# Tuning an antibody Fv against a Prevent-host-death family protein

The target is a Prevent-host-death family protein from Nocardiopsaceae.

Target sequence: MAVIRAEHVEELLRGAVPEPVLVVRRGAAEVVPKARLGDPEYRGALQVVSRQDLVDGEAAEDAAALARNLDATLSKLGG

Starting Fv, numbered sequentially along each chain: VH: QVQLVQSGAEVKKPGASVKVSCKAFGYNFNASFMHWVRQAPGQGLEWVGWIIRSNGRTNYAQKFQGRVTMTRDTSISTAYMELSRLRSDDTAVYYCARMLFVRTDFDIWGQGTMVTVSS VL: DIQMTQSPSSVSASVGDRVTIACRASESIGNDLNWYQQRPGKAPQLLIYAASNLQSGVPSRFSGSGSGTDFTLTINSLQPEDFATYYCQQLEYGRITFGGGTKLEIK

Here is the predicted structure of the unmutated complex.
């Protein structure tokens, strides 16, 4: 099963979380506010992409396609 | 403006170590890989390894396993590559290059750091 | 590791010529192949990403094609500033491999 899925990208792009960042922690993706990334529970989490990164990049892709691309990159890291 | 600025040239004797720094400006350093690529005089590009800034995870080319250590200091947006037990054939320009998670290419490179290993 | 075979190792051409450079992977890499230009004394610069996409700011005379194992970089009307060395690069299994390079010299 893919770790990064379309619902994570949808939440990242259109969710209510302020300054959201997609992270992977303990093999699970979640969208968290940038302000929370300094908290102990996120120490060592893999920070994948922020909403701002997607706005500045090629944000024309649909959420499913983008999730597949991000998950493919995660796979290329070897797990 | 996004850029990577590397530390200055180094001259070392065989058997020594060298530590090259790469400071990132103008982007979210945490959400990226920093790669290190070297180029001996007159030769092609050779990948050394990468580090993920946010969690410190590394992956080294097999040739450098046991001699290279990559680290980062998130508070100053700086990545480091240390190469130990230097030999004359380690003489090269060492580049840092970023890779974002959204795209697996090297869109921004540092200016390069010349490391010369001579007796 | 995936081996990248780049050919030719060097080529001499005239301004205005069409030049084609080839890169072959030892196994299929889909479209995960990038092209870089390196002018003498400078850091490499990205030209083409994901086999065929032109990086922002790169002149349209550059194009990339291919998928799987066989890839090409084409320069349609060679200019004096295109005198450089060109490298292909792949990423699979968390590891990077570059082609050996193609040095483009102007006659």
């Amino acid at each position: 099963m893919a770790v990064i899925r379309a619902e994570h990208v949808e939440e990242l792009l259109r969710g209510a979380v302020p300054e959201p960042v997609l992270v992977v922690r303990r093999g699970a993706a979640e969208v968290v506010p940038k302000a929370r990334l300094g908290d102990p529970e996120y120490r060592g989490a893999l920070q994948v992409v922020s909403r701002q990164d997607l706005v500045d990049g090629e944000a024309a892709e649909d959420a499913a396609a983008l999730a597949r691309n991000l998950d493919a990159t995660l796979s290329k890291l070897g797990g | 403006q996004v850029q990577l600025v590397q530390s200055g040239a180094e001259v070392k004797k065989p058997g020594a170590s060298v530590k090259v720094s790469c400071k990132a400006f103008g982007y979210n350093f945490n959400a990226s890989f920093m790669h290190w690529v070297r180029q001996a005089p007159g030769q092609g590009l050779e990948w050394v390894g990468w580090i993920i800034r946010s969690n410190g995870r590394t992956n080294y080319a097999q040739k450098f396993q046991g001699r290279v250590t990559m680290t980062r200091d998130t508070s100053i947006s700086t990545a480091y590559m240390e190469l130990s037990r230097l030999r004359s054939d380690d003489t090269a320009v060492y580049y840092c290059a970023r890779m974002l998670f959204v795209r697996t290419d090297f869109d921004i490179w540092g200016q390069g750091t010349m490391v010369t290993v001579s007796s | 590791d995936i081996q990248m075979t780049q050919s030719p190792s060097s080529v001499s051409a005239s301004v205005g010529d069409r030049v084609t450079i080839a890169c072959r992977a030892s196994e299929s890499i889909g479209n995960d192949l990038n092209w870089y230009q390196q002018r003498p004394g400078k850091a490499p610069q990205l030209l083409i990403y994901a086999a065929s996409n032109l990086q922002s700011g790169v002149p349209s005379r550059f194009s990339g094609s291919g998928s799987g194992t066989d890839f090409t970089l084409t320069i349609n009307s060679l200019q004096p500033e295109d005198f450089a060395t060109y490298y292909c690069q792949q990423l699979e299994y968390g590891r990077i491999t570059f082609g050996g390079g193609t040095k483009l010299e102007i006659k």

Every structure here, and every judgment of whether a mutation helps or hurts binding, is computed rather than measured.

## 1. Light Y49D

Once light Y49D is introduced, the predicted interaction weakens sharply. Light Tyr49, a framework residue, hydrogen bonds to target Glu58. Aspartate is shorter and negatively charged, so it probably trades that bond for repulsion, though the mutant complex cannot be modelled reliably. The starting Fv remains the working design.

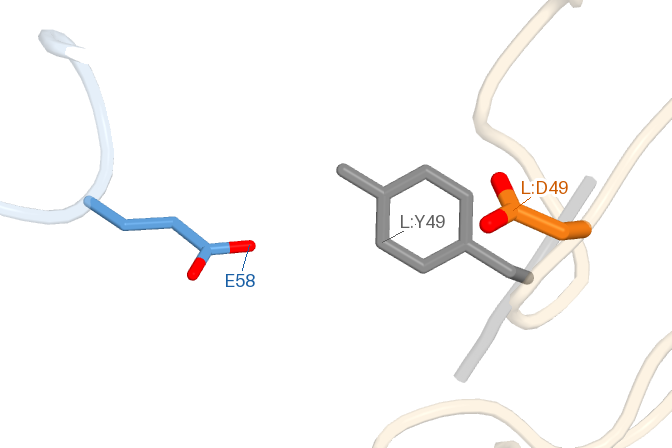
Light Y49D beside target Glu58, with the old side chain in gray, the new one in orange and the target in blue. Dashes in these pictures mark polar contacts in a single prediction; some don't hold up in repeat predictions, and the text doesn't count them.

## 2. Heavy I52F, R57Y and F101M

Looking at heavy I52F, R57Y and F101M together, the computed binding verdict is unfavorable. In CDR-H2, Phe52 keeps isoleucine's contact with target Leu46 and adds Gln47, while position 57 stays peripheral. In CDR-H3, Met101 gives up target Leu46 but reaches Leu70, Leu74 and Leu77.

Elsewhere, heavy Asn55 loses target Gly44, and heavy Thr104 loses target Thr73. The new contacts apparently fail to compensate, but no single mutation can be blamed. The candidate is dropped.

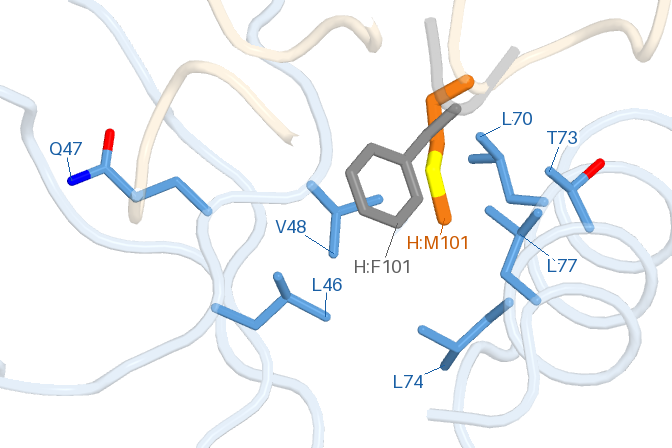
Heavy F101M among target Leu46, Val48, Leu70, Thr73, Leu74 and Leu77.

## 3. Heavy F101V

The heavy F101V variant's engagement with the target is predicted to fade. Heavy Phe101 rests against target Leu46, Val48 and Thr73, and its backbone hydrogen bonds to Thr73. Valine retains only Val48, which suggests it is too small to span this largely hydrophobic patch. A new salt bridge from light Glu92 to target Lys76 does not rescue it, so phenylalanine stays.

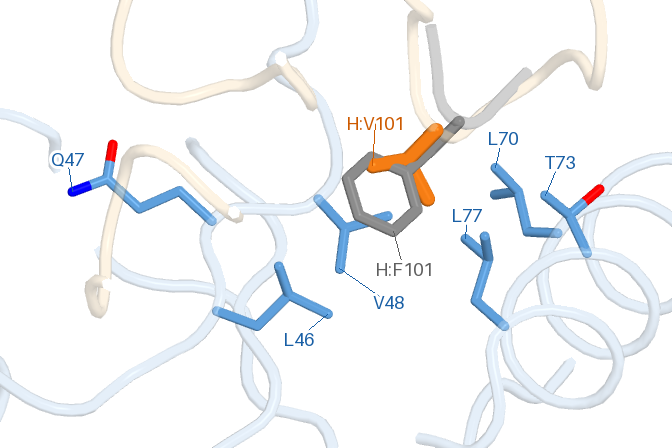
Heavy F101V with target Leu46, Val48 and Thr73.

## 4. Heavy F101K

The predicted outcome of heavy F101K is a large loss of binding. No trustworthy complex emerges, so the explanation rests on the old contacts: lysine would bring a charge to where the ring meets target Leu46 and Val48, and burying an unpaired charge is costly. The working design is unchanged.

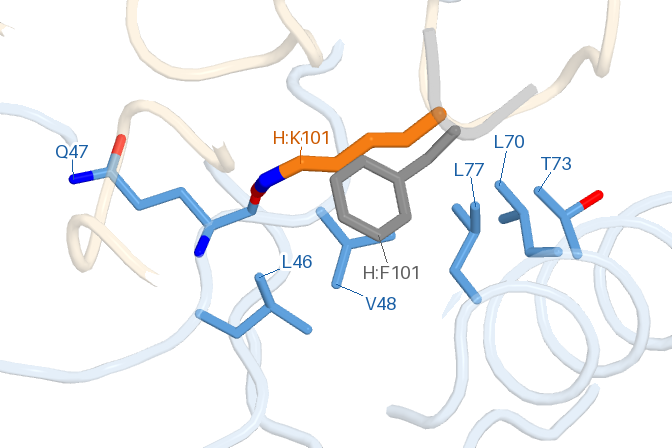
Heavy F101K with target Leu46, Val48, Leu70 and Thr73.

## 5. Heavy F101Y

Once heavy F101Y is introduced, the modelled interaction weakens greatly. Tyrosine adds only a hydroxyl to the ring that contacts target Leu46, Val48 and Thr73, yet the binder's placement becomes uncertain. The patch may offer that hydroxyl neither room nor a hydrogen bonding partner. Phenylalanine is kept.

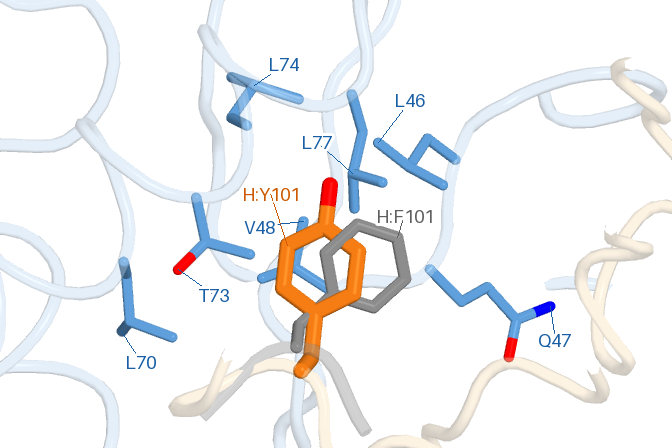
Heavy F101Y with target Leu46, Val48, Thr73 and Leu74.

## 6. Heavy F101M and V102S, light G94S

For heavy F101M and V102S with light G94S, the predicted binding verdict is unfavorable. Heavy Met101 preserves most of phenylalanine's contacts, including the backbone hydrogen bond, but no longer nestles against target Thr73. Heavy Thr104 also lets go of that threonine. Heavy Ser102 still meets target Leu70, though a polar side chain is probably a poorer match for it than valine.

In CDR-L3, Ser94 loses the backbone hydrogen bond that glycine makes with target Lys76. Any of these changes could contribute, and none is carried forward.

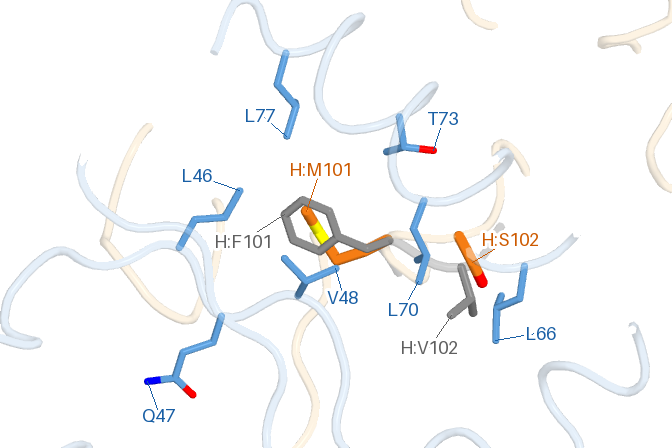
Heavy F101M and V102S with target Leu46, Val48, Leu70 and Thr73.

## 7. Heavy S54T and V102L, light Y93D

With heavy S54T, heavy V102L and light Y93D, engagement with the target is expected to fade. Heavy Thr54 keeps serine's hydrogen bonds to the backbone of target Ala45 and Gln47 but loses touch with Leu46. Heavy Leu102 extends beyond target Leu70 to Val49 and Leu54, and light Asp93 gains a backbone hydrogen bond with target Lys76. Heavy Thr104 again loses target Thr73.

These mixed changes do not clearly explain the decline. The candidate is set aside.

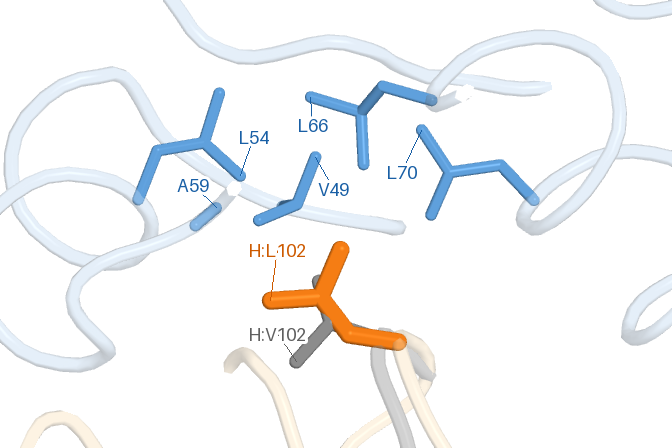
Heavy V102L with target Val49, Leu54 and Leu70.

## 8. Heavy N30S and S54P, light Y93D

The computed outcome of heavy N30S, heavy S54P and light Y93D is a severe loss of binding. Heavy Asn30 and light Tyr93 only graze the target, whereas heavy Ser54 hydrogen bonds to its backbone. Proline lacks a hydroxyl and constrains the loop, making it a plausible culprit. With three mutations and no dependable structure, that remains an inference. All three are discarded.

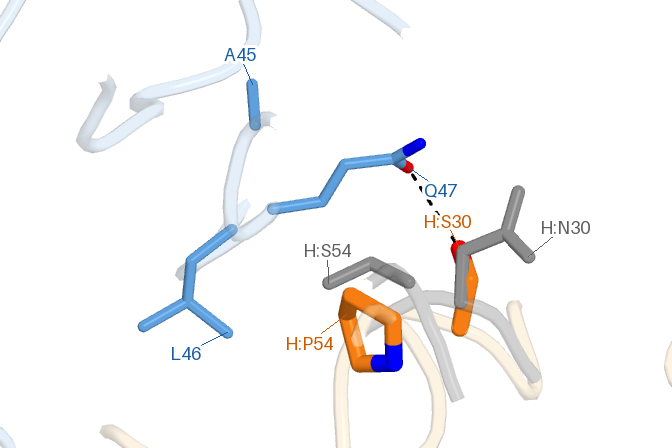
Heavy S54P and N30S with target Ala45, Leu46 and Gln47.

## 9. Heavy W50V

Once heavy W50V is introduced, the predicted interaction weakens drastically. Trp50 in CDR-H2 lies against target Leu77, a helix residue. The mutant's binding mode is unresolved, but valine probably cannot reach that leucine or support the neighboring loops as the broad indole ring does. Tryptophan stays.

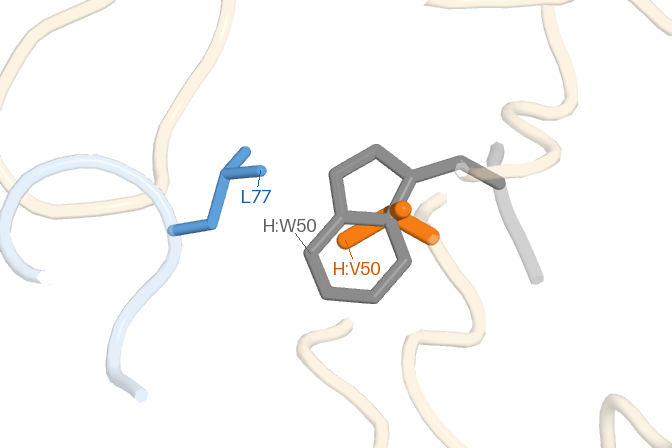
Heavy W50V with target Leu77.

## 10. Heavy A31H

Looking at heavy A31H, the computed binding verdict is favorable. Ala31 in CDR-H1 only skims the target. Histidine settles against target Val21, Gln47 and Ser50 and hydrogen bonds to Gln47 and Asp53. Its ring offers both bulk and polar nitrogens, which seems to suit this partly polar surface. This candidate becomes the working design.

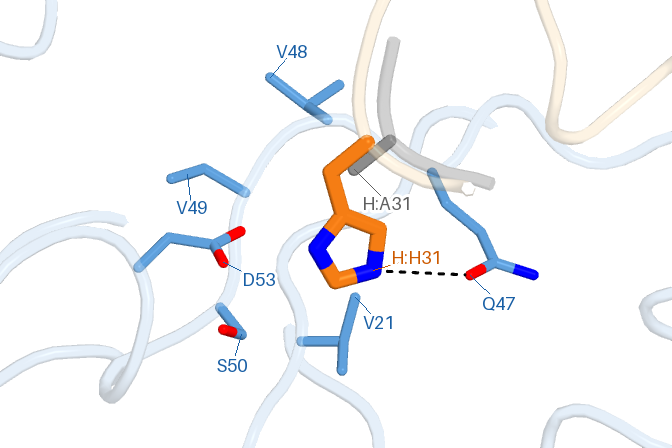
Heavy A31H with target Val21, Gln47, Ser50 and Asp53.

## 11. Heavy F33V

The heavy F33V variant's engagement with the target is predicted to intensify greatly. Phe33 in CDR-H1 contacts target Thr73 and Leu77, while valine merely brushes Leu77, so the benefit appears indirect. Heavy Phe101 shifts its packing from target Thr73 to Leu77, and light Glu92 forms a salt bridge with target Lys76.

Removing the bulky ring may let the surrounding loops seat better, even though heavy His31 loses target Ser50 and heavy Thr104 loses target Thr73. F33V joins A31H in the working design.

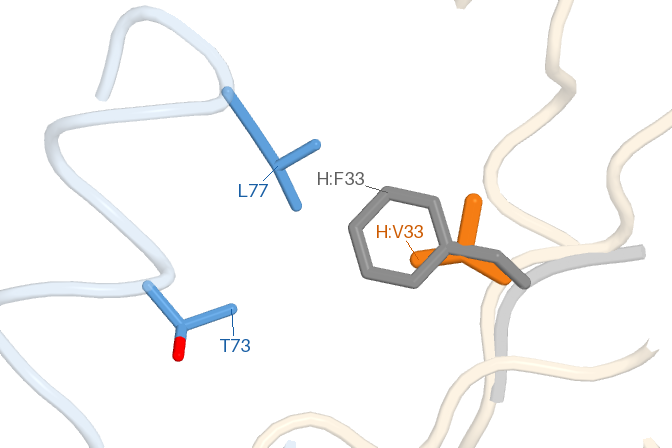
Heavy F33V with target Thr73 and Leu77.

## 12. Heavy H31Y, W50I and R57S

The predicted outcome of heavy H31Y, W50I and R57S is a loss of binding. Heavy Tyr31 covers more of the target but lacks histidine's hydrogen bonds to target Gln47 and Asp53. Heavy Ile50 scarcely reaches target Leu77, and heavy Ser57 drops the hydrogen bond that arginine now makes to that leucine's backbone.

Light Leu91 picks up contact with target Leu77, but extra packing seems not to offset the combined losses. The working design stands.

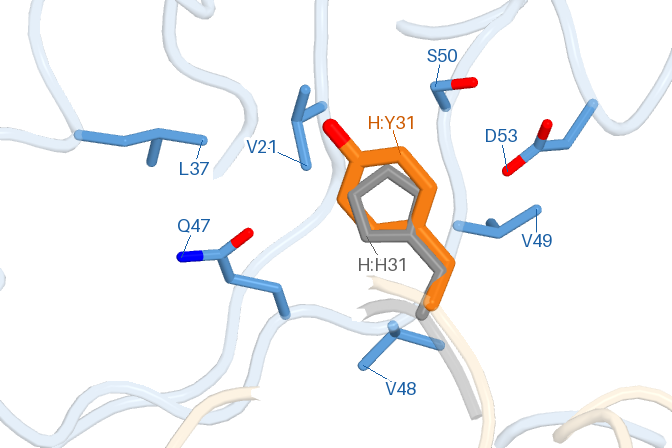
Heavy H31Y with target Val21, Gln47, Val49, Ser50 and Asp53.

## 13. Heavy N30T and R53P, light R95T

Once heavy N30T, heavy R53P and light R95T are introduced, the modelled interaction strengthens. Heavy Thr30 turns asparagine's glancing contact with target Gln47 into a hydrogen bond. Neither heavy position 53 nor light position 95 touches the target consistently, before or after, though those mutations could affect loop shape or overall charge. The new bond is the visible gain, but the credit belongs to the set, and all three are carried forward.

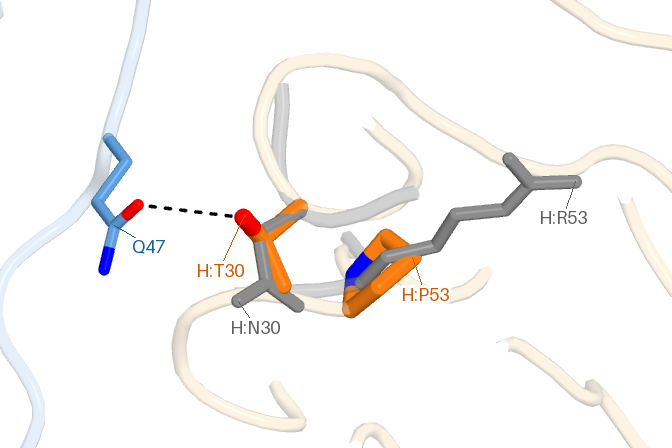
Heavy N30T and R53P with target Gln47.

## 14. Heavy R57H

Looking at heavy R57H, the predicted binding verdict is neutral. Heavy Arg57 hydrogen bonds to the backbone of target Leu77, while histidine makes no lasting contact. That bond seems to contribute little, perhaps because water can replace it. The working design keeps arginine.

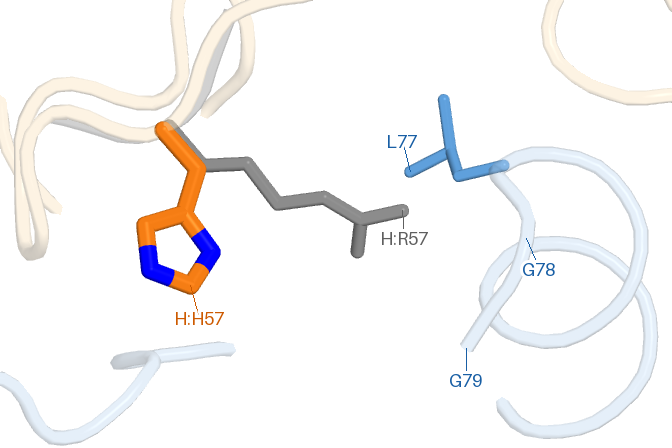
Heavy R57H with target Leu77, Gly78 and Gly79.

## 15. Light L91W

The light L91W variant's engagement with the target is expected to remain about steady. Like leucine, Trp91 in CDR-L3 lies against target Lys76 and Leu77, and it adds a backbone hydrogen bond to Lys76. The heavy chain also regains packing around target Thr73 and Leu77. However, target Lys76 loses its backbone bond with light Gly94 and its packing against light Glu92. Gains and losses plausibly cancel, and leucine stays.

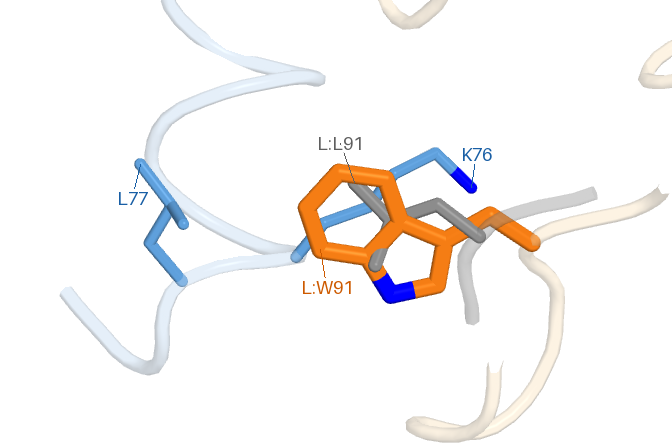
Light L91W with target Lys76 and Leu77.

## The final design

The best design overall is candidate 13, which carries heavy N30T, A31H, F33V and R53P with light R95T. It is predicted to bind far better than the starting Fv, and its interface is modelled with confidence.

Final sequence: VH: QVQLVQSGAEVKKPGASVKVSCKAFGYNFTHSVMHWVRQAPGQGLEWVGWIIPSNGRTNYAQKFQGRVTMTRDTSISTAYMELSRLRSDDTAVYYCARMLFVRTDFDIWGQGTMVTVSS VL: DIQMTQSPSSVSASVGDRVTIACRASESIGNDLNWYQQRPGKAPQLLIYAASNLQSGVPSRFSGSGSGTDFTLTINSLQPEDFATYYCQQLEYGTITFGGGTKLEIK

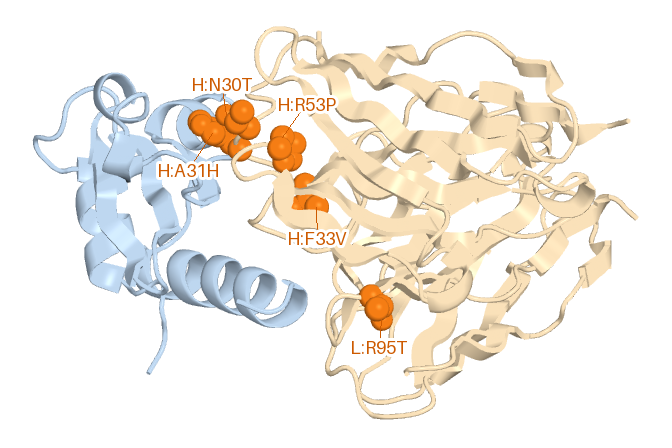
The whole final complex, with the target in pale blue, the binder in pale orange and the side chains that differ from the start as orange spheres.

## What this target wants

The predictions favor nonpolar cover for target Leu46, Val48 and Leu77, with phenylalanine at heavy 101 and tryptophan at heavy 50, accompanied by heavy Ile52 and Met99. At heavy 33, a compact valine does much better than phenylalanine, probably by leaving its neighbors room.

Around that core, they favor well-placed polar groups. Heavy His31 hydrogen bonds to target Gln47 and Asp53, and heavy Thr30 and Ser54 also bond to that glutamine. Light Asp32 and Glu92 form salt bridges with target Lys76, while light Gly94 holds its backbone. Apart from His31, these preferences rest on contacts or combined mutations. Heavy 57 tolerates histidine and light 91 tolerates tryptophan, with no clear gain.

The predictions argue against a small, charged or hydroxyl-bearing side chain at heavy 101, a small one at heavy 50, aspartate at light 49 near target Glu58 and, more tentatively, proline at heavy 54. Added contacts alone are a poor guide here, so judge each mutation also by what it does to its neighbors.